# A nanobody against a DUF6879 domain-containing protein

The target was a DUF6879 domain-containing protein from Actinomycetes.

Target sequence: MFESFQRTISEHLDRPSYHEDFRRHYESGIRFLKKLERGQNFKERGFPSWEAFAAGEWDRALSLIEEKREIYAGQFQKAAELGILERRLRVVQFPVTPYVQWELFVLRLRVELGDNIRVMDARKISDIEADHLVPEVVILGDEVMYEVVYDEDGNAAGANRIADQGAIEETSAGFDALYRRGEDFAEFFNREIAPLDPPMVVH

Starting nanobody: EVQLVESGGGVVQPGGSLRLSCVASRINLKYYTVAWYRQTPGNQRDWLATISTTGYTIYADSVKGRFTVSRDNAKNTVYLQMNSLRPEDTALYYCRDFVQGYWGQGTLVTVSS

Here is the predicted structure of the unmutated complex.
């Protein structure tokens, strides 16, 4: 399903270069954005809600998510004005990690504001993942895709930029196939996330 | 085979009202963000309004306060209520789903005296 992705040549971009390249392509007239999210633990340094979560302040972490409402609403309004279809597939492993439990509250706000997010139970794709996990990738139309890079500690470490059209096409088709199999975000959240006790996070 | 069908267009005087409908087949709209656009001849499609799966709405400045988007998931339908219509609102109106990106064929709204 993602074999070309595993073999393709890429150019590493540090975080500032990745964000600038992404912005340029996002505004270039692309028609869709696809985000496949596989990692179960990332560090969101500089995001106040994540920092409260990481400090064990669960109620404060949840309340701080609301500070992103206007930013996210503006992002989805911009996508609509540009005619960009945005979709995300979030792969979740069980037991749910503290990070994914927190992140899905952030994603709940994004869905409220018009994001198109589905959830994939990692156990349902074990055949596809026999040799490699599905990629951590953002696909911008037919122009470019980025393998999002995190270091061993979960810190953002830029992205590997991929411009090979065959790899983009195959990866995009793989995303579409998995997205069709994905579960509705609200149904997953209400069943698997909402009933959980606050996560155990130590500092 | 997914289809979006717009209806409810027509001729109306300035200051009048129309309600447009977007009916879907082969998809359940409760799971999709839907947006309304309009197009005049020779111009790009302009975004007007979006409604999320939870009922959150956003509007372009040009229609805010005059247009209201709503959904009726039991009827698999999204509506655009257009009030205080102006001659510049004359256009072909489209709905679009935000997952597959399909456009309907459009419904014509003409605002003239």
């Amino acid at each position: 399903m993602f074999e070309s992705f595993q073999r393709t040549i890429s150019e590493h971009l540090d975080r500032p270069s990745y964000h600038e390249d992404f912005r340029r392509h996002y505004e270039s007239g692309i028609r869709f954005l696809k985000k496949l999210e596989r990692g179960q633990n990332f560090k969101e340094r500089g995001f106040p809600s994540w920092e409260a979560f990481a400090a064990g302040e669960w109620d404060r972490a949840l309340s701080l998510i609301e500070e992103k409402r206007e930013i996210y609403a503006g992002q989805f309004q911009k996508a609509a004005e540009l005619g960009i279809l945005e979709r995300r597939l979030r792969v979740v492993q069980f037991p749910v990690t503290p990070y994914v439990q927190w992140e899905l509250f952030v994603l709940r706000l994004r869905v409220e504001l018009g994001d198109n997010i589905r959830v994939m139970d990692a156990r349902k794709i074990s055949d596809i993942e026999a040799d490699h996990l599905v990629p951590e990738v953002v696909i911008l139309g037919d122009e470019v895709m980025y393998e999002v890079v995190y270091d061993e500690d979960g810190n953002a470490a830029g992205a590997n930029r991929i411009a090979d059209q065959g790899a983009i096409e195959e990866t995009s088709a793989g995303f579409d196939a998995l997205y069709r199999r994905g579960e509705d975000f609200a149904e997953f959240f209400n069943r698997e996330i909402a009933p959980l006790d606050p996560p155990m996070v130590v500092h | 085979e997914v289809q979006l069908v717009e209806s409810g267009g027509g001729v109306v005087q300035p200051g009048g009202s129309l309600r447009l409908s977007c009916v879907a087949s082969r998809i359940n709209l409760k799971y999709y963000t839907v947006a309304w656009y309009r197009q005049t001849p020779g111009n790009q499609r302009d975004w007007l309004a979006t409604i999320s799966t939870t009922g959150y709405t956003i509007y372009a400045d040009s229609v805010k306060g005059r247009f209201t988007v709503s959904r009726d998931n039991a009827k698999n339908t999204v509506y655009l209520q257009m009030n205080s219509l102006r001659p510049e609102d004359t256009a072909l109106y489209y709905c679009r789903d935000f997952v597959q990106g399909y456009w309907g064929q459009g419904t014509l709204v003409t605002v003239s005296s």

All structures and effects described here were computed, and none was measured by experiment.

## Contacts with the target's loop glycines

Note on arginine 96 to tyrosine, in the binder's CDR3 (chains numbered sequentially): predicted binding went far below that of the starting baseline. Arg96 had hydrogen-bonded to the backbone of target Gly83, in a loop. The tyrosine design could not be placed reliably, but a rigid, neutral ring was probably a poor substitute for a long, flexible hydrogen-bond donor. Arg96 stayed.

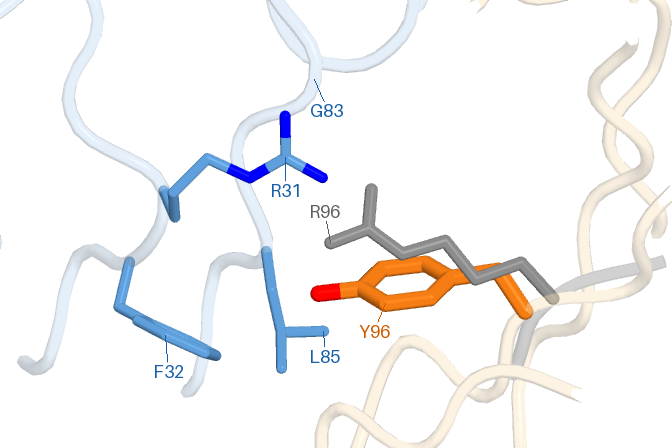
Arginine 96 to tyrosine near target Arg31, Gly83 and Leu85, with the old side chain gray, the new one orange and target residues blue. Each close-up shows one of several predicted models, with close polar atoms joined by dashes; the text goes by what most predictions agree on, which may be fewer bonds.

On the matter of threonine 33 to serine, in CDR1, modelled binding suffered. Thr33 had hydrogen-bonded to the backbone of target Gly114, also in a loop. Serine kept the hydroxyl but yielded no dependable pose, suggesting that threonine's methyl group helped orient the bond or fill space. The change was dropped.

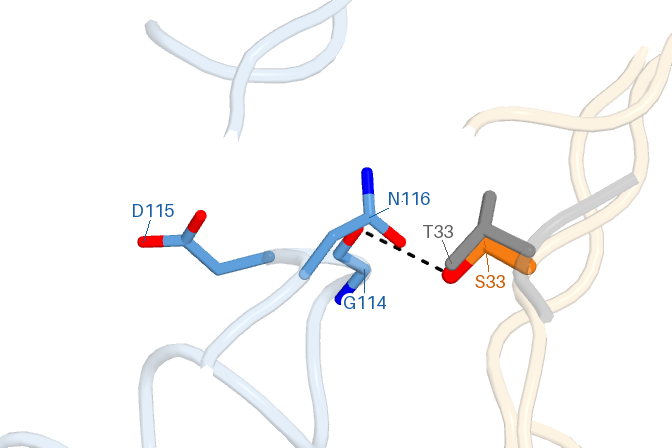
Threonine 33 to serine, with target Gly114, Asp115 and Asn116.

Tried threonine 33 to asparagine; binding to the target dropped sharply, per model. The design's position on the target became uncertain. Asparagine can form hydrogen bonds, but its amide sits farther from the main chain than threonine's hydroxyl and may have missed the spacing to target Gly114. The baseline stood.

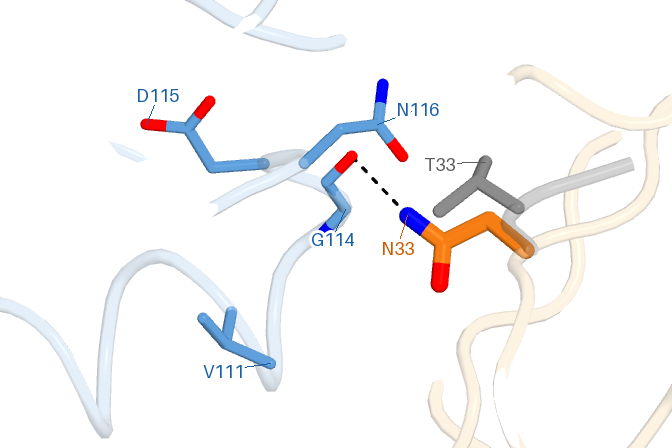
Threonine 33 to asparagine, with target Val111, Gly114 and Asn116.

## Along the target's strands

For tyrosine 32 to glutamate, in CDR1, predicted binding was about steady. Tyr32 had only grazed Arg118 on a target strand, and Glu32 made no lasting contact. An opposite charge nearby was apparently not enough to produce a salt bridge, and Tyr32 was retained.

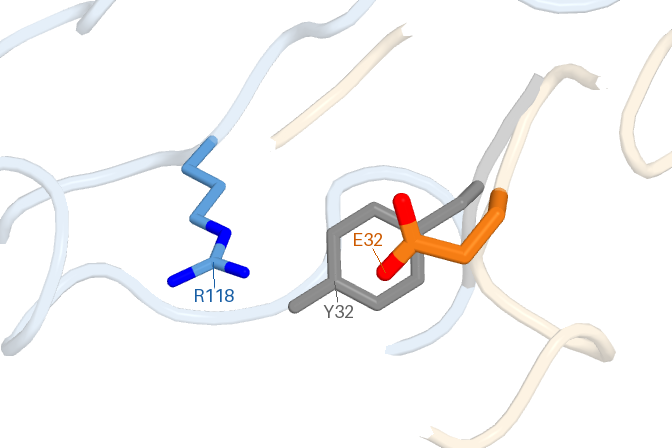
Tyrosine 32 to glutamate, with target Arg118.

Basically, phenylalanine 98 to glutamine, in CDR3, pushed predicted binding far upward. Phe98 had rested against target Ala80 and Leu85 while its backbone hydrogen-bonded to target Asn116. Gln98 kept only the backbone bond, and binder Tyr31 gained packing against target Glu187. These contacts did not fully explain the gain, though a flexible polar side chain may have let the nanobody seat better than the bulky ring had. This design became the baseline.

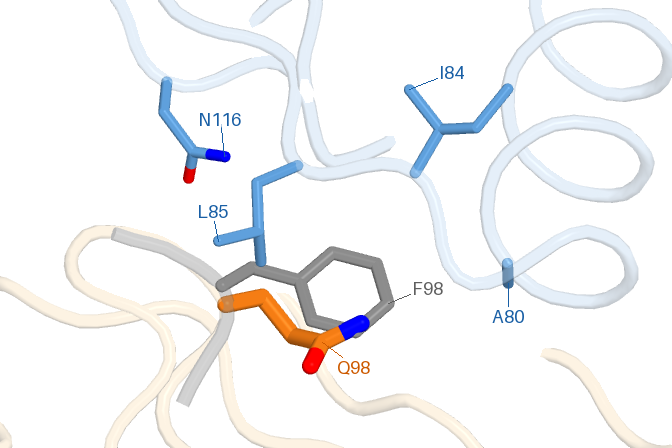
Phenylalanine 98 to glutamine, with target Ala80, Leu85 and Asn116.

## CDR2 and the Gln77 helix

Note on isoleucine 58 to leucine: computed binding stayed roughly put. Ile58 had packed against target Gln77, whereas Leu58 brushed target Ala73, Phe76, Gln77 and Leu113. Several light contacts seemed to be worth about as much as one firmer one. Ile58 stayed.

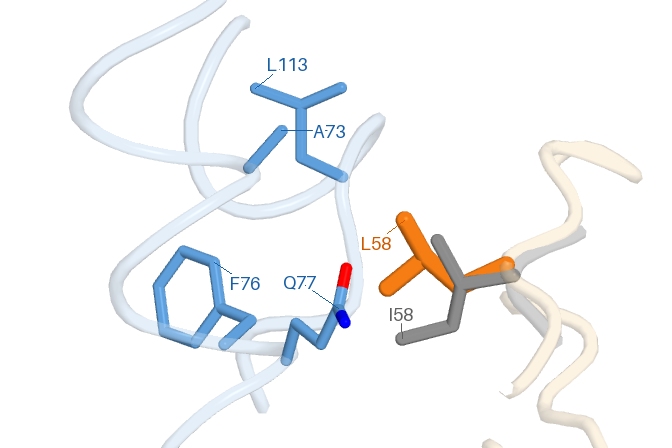
Isoleucine 58 to leucine, with target Ala73, Phe76, Gln77 and Leu113.

## CDR1's polar contacts

On the matter of threonine 33 to asparagine, now alongside Gln98, predicted binding suffered badly. In this baseline Thr33 hydrogen-bonded to target Asn116, while the asparagine design again had no reliable placement. The change in CDR3 had apparently not made the longer amide any easier to fit, and threonine was kept.

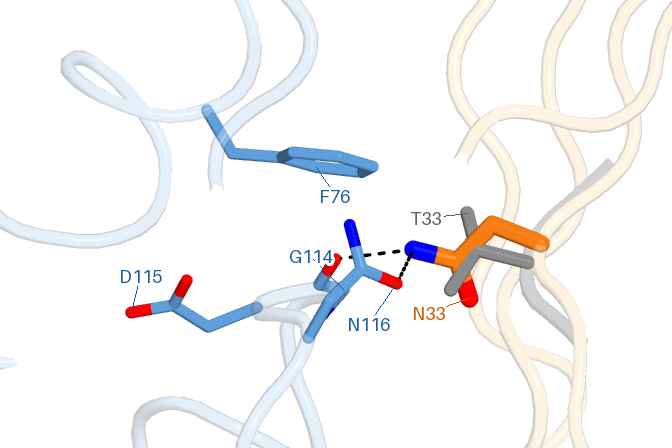
Threonine 33 to asparagine, with target Phe76, Gly114 and Asn116.

Tried tyrosine 31 to arginine; binding dropped steeply, per model. Tyr31 had lain against target Asp184 and Glu187 and hydrogen-bonded to the latter. Although arginine complemented both acids in charge, no trustworthy pose emerged. The flat ring and its well-placed hydroxyl probably mattered more than charge, and Tyr31 remained.

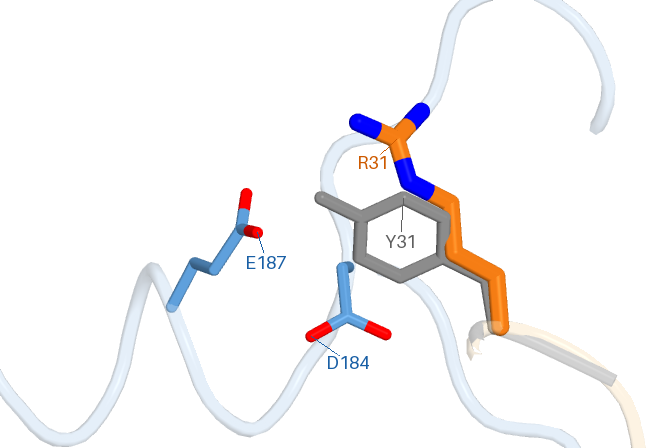
Tyrosine 31 to arginine, laid onto the earlier design's pose, with target Asp184 and Glu187.

## CDR3 beside Leu85 and Asn116 of the target

For glutamine 98 to asparagine, predicted binding was much lower. Both residues made the backbone hydrogen bond to target Asn116, so the contacts left the loss unexplained. One methylene shorter, asparagine may have held its amide awkwardly or altered the loop's shape. Gln98 stayed.

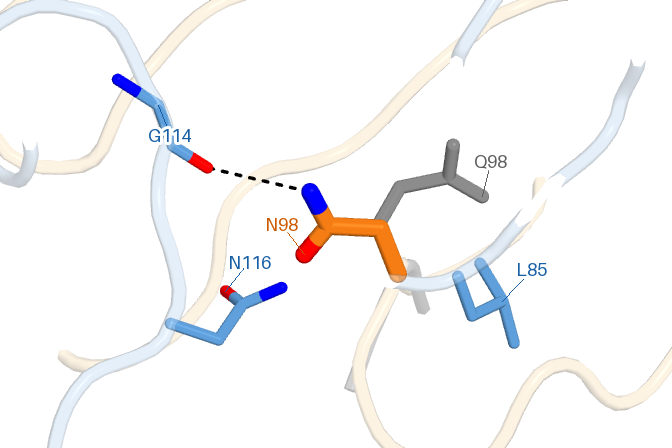
Glutamine 98 to asparagine, with target Leu85, Gly114 and Asn116.

Changing glutamine 100 to glutamate pushed modelled binding strongly upward. Gln100 had made only glancing contact with target Leu85, and Glu100 lightly touched both Leu85 and Arg87 on that strand. No salt bridge appeared, but longer-range attraction between the new negative charge and the arginine was a plausible cause. The design carrying Gln98 and Glu100 became the baseline.

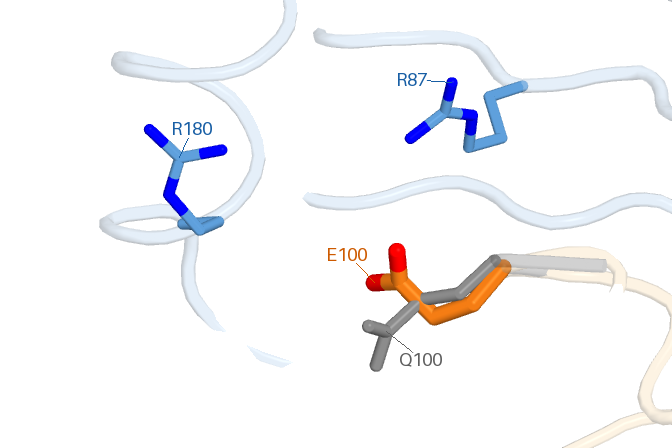
Glutamine 100 to glutamate, with target Arg87 and Arg180.

## The CDR2 side

Note on isoleucine 58 to leucine, repeated on this baseline: predicted binding hardly moved. This time both residues packed against target Gln77, suggesting that this helix surface accepted either branching pattern in an aliphatic side chain of that size. The change was not carried forward.

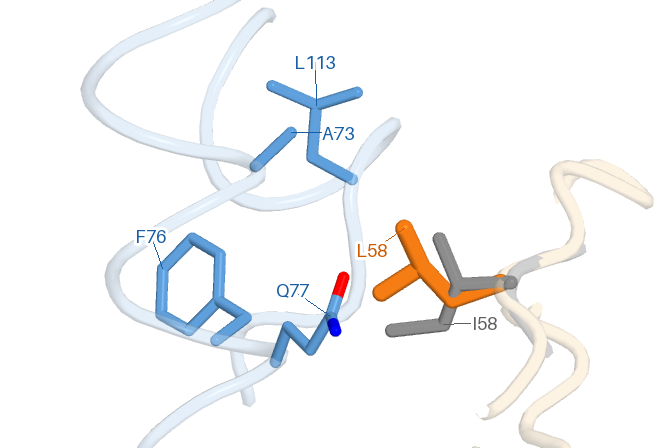
Isoleucine 58 to leucine, beside target Ala73, Phe76, Gln77 and Leu113.

On the matter of glycine 55 to serine, computed binding was essentially unaffected. Neither residue made a persistent contact with the target, and the loop seemingly had room for a small side chain. The baseline kept Gly55.

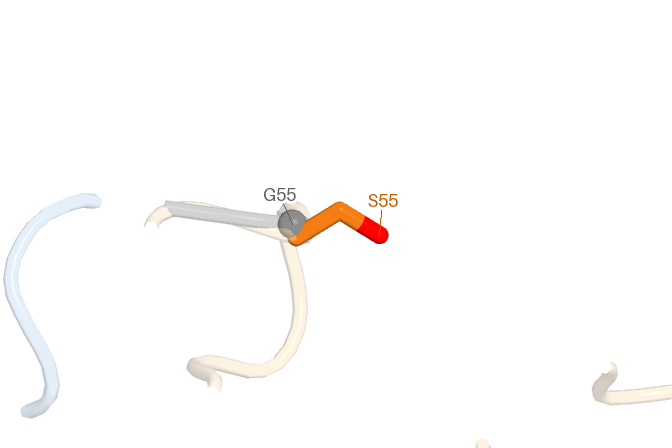
Glycine 55 to serine, with no target residue close enough to be drawn.

## Where the target's loops meet its strands

Tried arginine 96 to glutamate; binding fell heavily, per model. Arg96 had bonded to the backbone of target Gly83 and packed against target Leu85. Glu96 instead formed a salt bridge with target Arg31. Elsewhere, the backbone of binder Tyr59 gained a hydrogen bond to target Gln77 and binder Gln98 settled against Leu85, but framework Tyr37 lost its bond to the backbone of target Ala80. The interface appeared to have shifted, with the new contacts failing to repay those lost. The change was discarded.

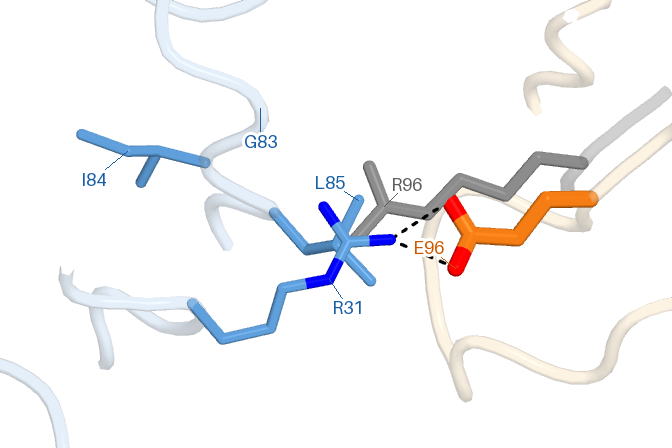
Arginine 96 to glutamate, with target Arg31, Gly83 and Leu85.

For threonine 33 to leucine, predicted binding was far lower. Thr33 had hydrogen-bonded to both the Gly114 backbone and Asn116 of the target, while Leu33 merely pressed against Gly114. A larger side chain with no hydroxyl likely left those polar groups without partners. Thr33 stayed.

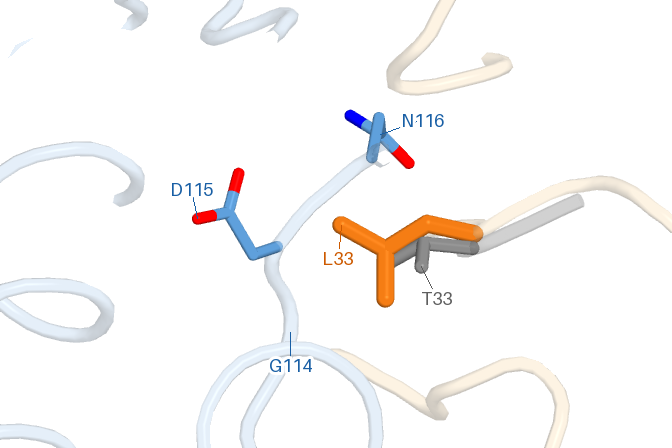
Threonine 33 to leucine, with target Gly114, Asp115 and Asn116.

Basically, arginine 96 to asparagine pushed expected binding downward. Asn96 lost the bond to target Gly83 and only skimmed target Leu85, probably for lack of reach. As with glutamate, binder Tyr59 and Gln98 gained contacts with target Gln77 and Leu85, respectively, while binder Tyr37 lost its bond to target Ala80. That repeat suggested that Arg96 also helped hold the framework in position against the target. Arginine was retained.

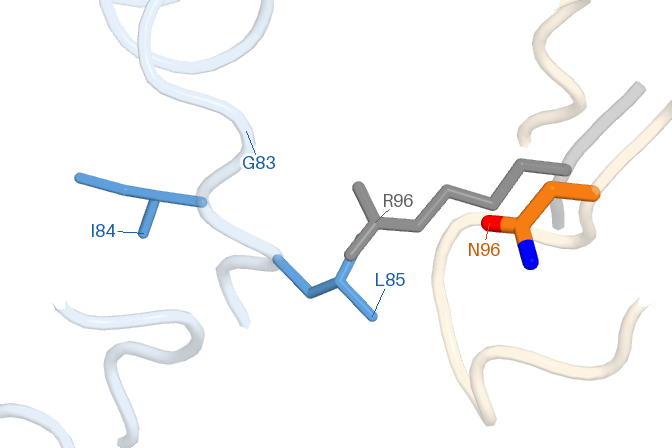
Arginine 96 to asparagine, with target Gly83, Ile84 and Leu85.

Note on glutamine 98 to asparagine, now alongside Glu100: predicted binding went down. The backbone bond to target Asn116 again survived, so the contacts offered no explanation, but the shorter amide had now fared worse on two baselines. Gln98 was kept.

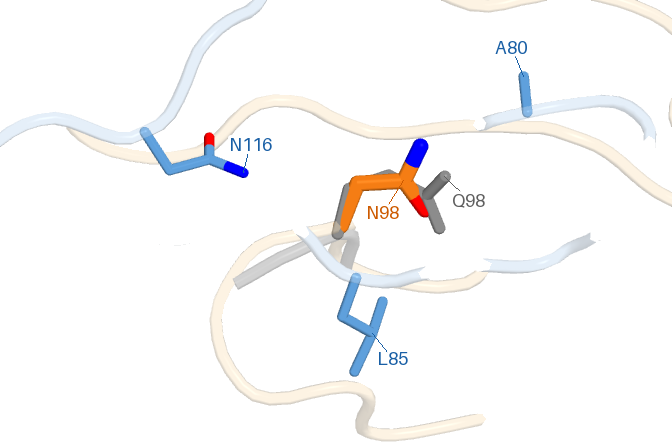
Glutamine 98 to asparagine, with target Ala80, Leu85 and Asn116.

## The whole interface

The best design carried phenylalanine 98 to glutamine and glutamine 100 to glutamate. Its predicted binding was far better than the starting nanobody's, and its interface was modelled with confidence.

Final nanobody: EVQLVESGGGVVQPGGSLRLSCVASRINLKYYTVAWYRQTPGNQRDWLATISTTGYTIYADSVKGRFTVSRDNAKNTVYLQMNSLRPEDTALYYCRDQVEGYWGQGTLVTVSS

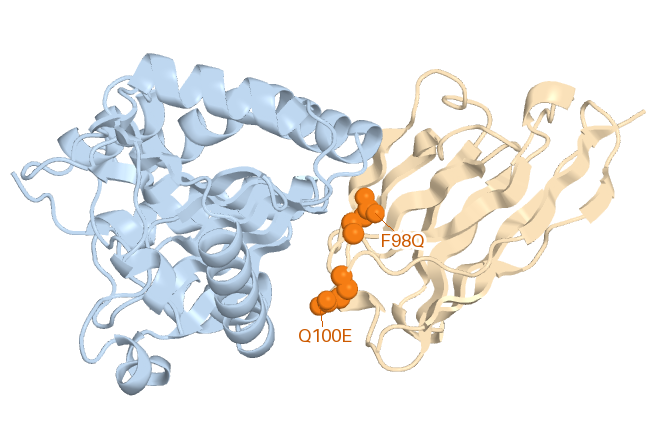
The final complex, with the target pale blue, the binder pale orange and the changed side chains, Gln98 and Glu100, as orange spheres.

The predictions favored a binder that met the target's exposed backbone with well-spaced hydrogen bonds. That meant a small, branched, hydroxyl-bearing Thr33 at target Gly114 and Asn116, and a long, positive Arg96 reaching target Gly83. They also favored aromatic Tyr31 against target Asp184 and Glu187, glutamine at binder position 98, and a negative charge at position 100 near target Arg87.

Other binder residues contributed contacts but were never varied: Tyr37 and Trp47 on the helix bearing target Ala80, Ser52 and Thr54 at the backbone of target Glu112, Tyr56 on target Leu113, and Val99 against target Arg87, Asn116 and Tyr179. Binder positions 32, 55 and 58 tolerated the changes tried, without benefit.

The choices to avoid, by these predictions, were serine, asparagine or leucine at 33, tyrosine, glutamate or asparagine at 96, arginine at 31, and phenylalanine or asparagine at 98. A complementary charge was favored where it replaced a light contact and disfavored where it displaced an established hydrogen bond.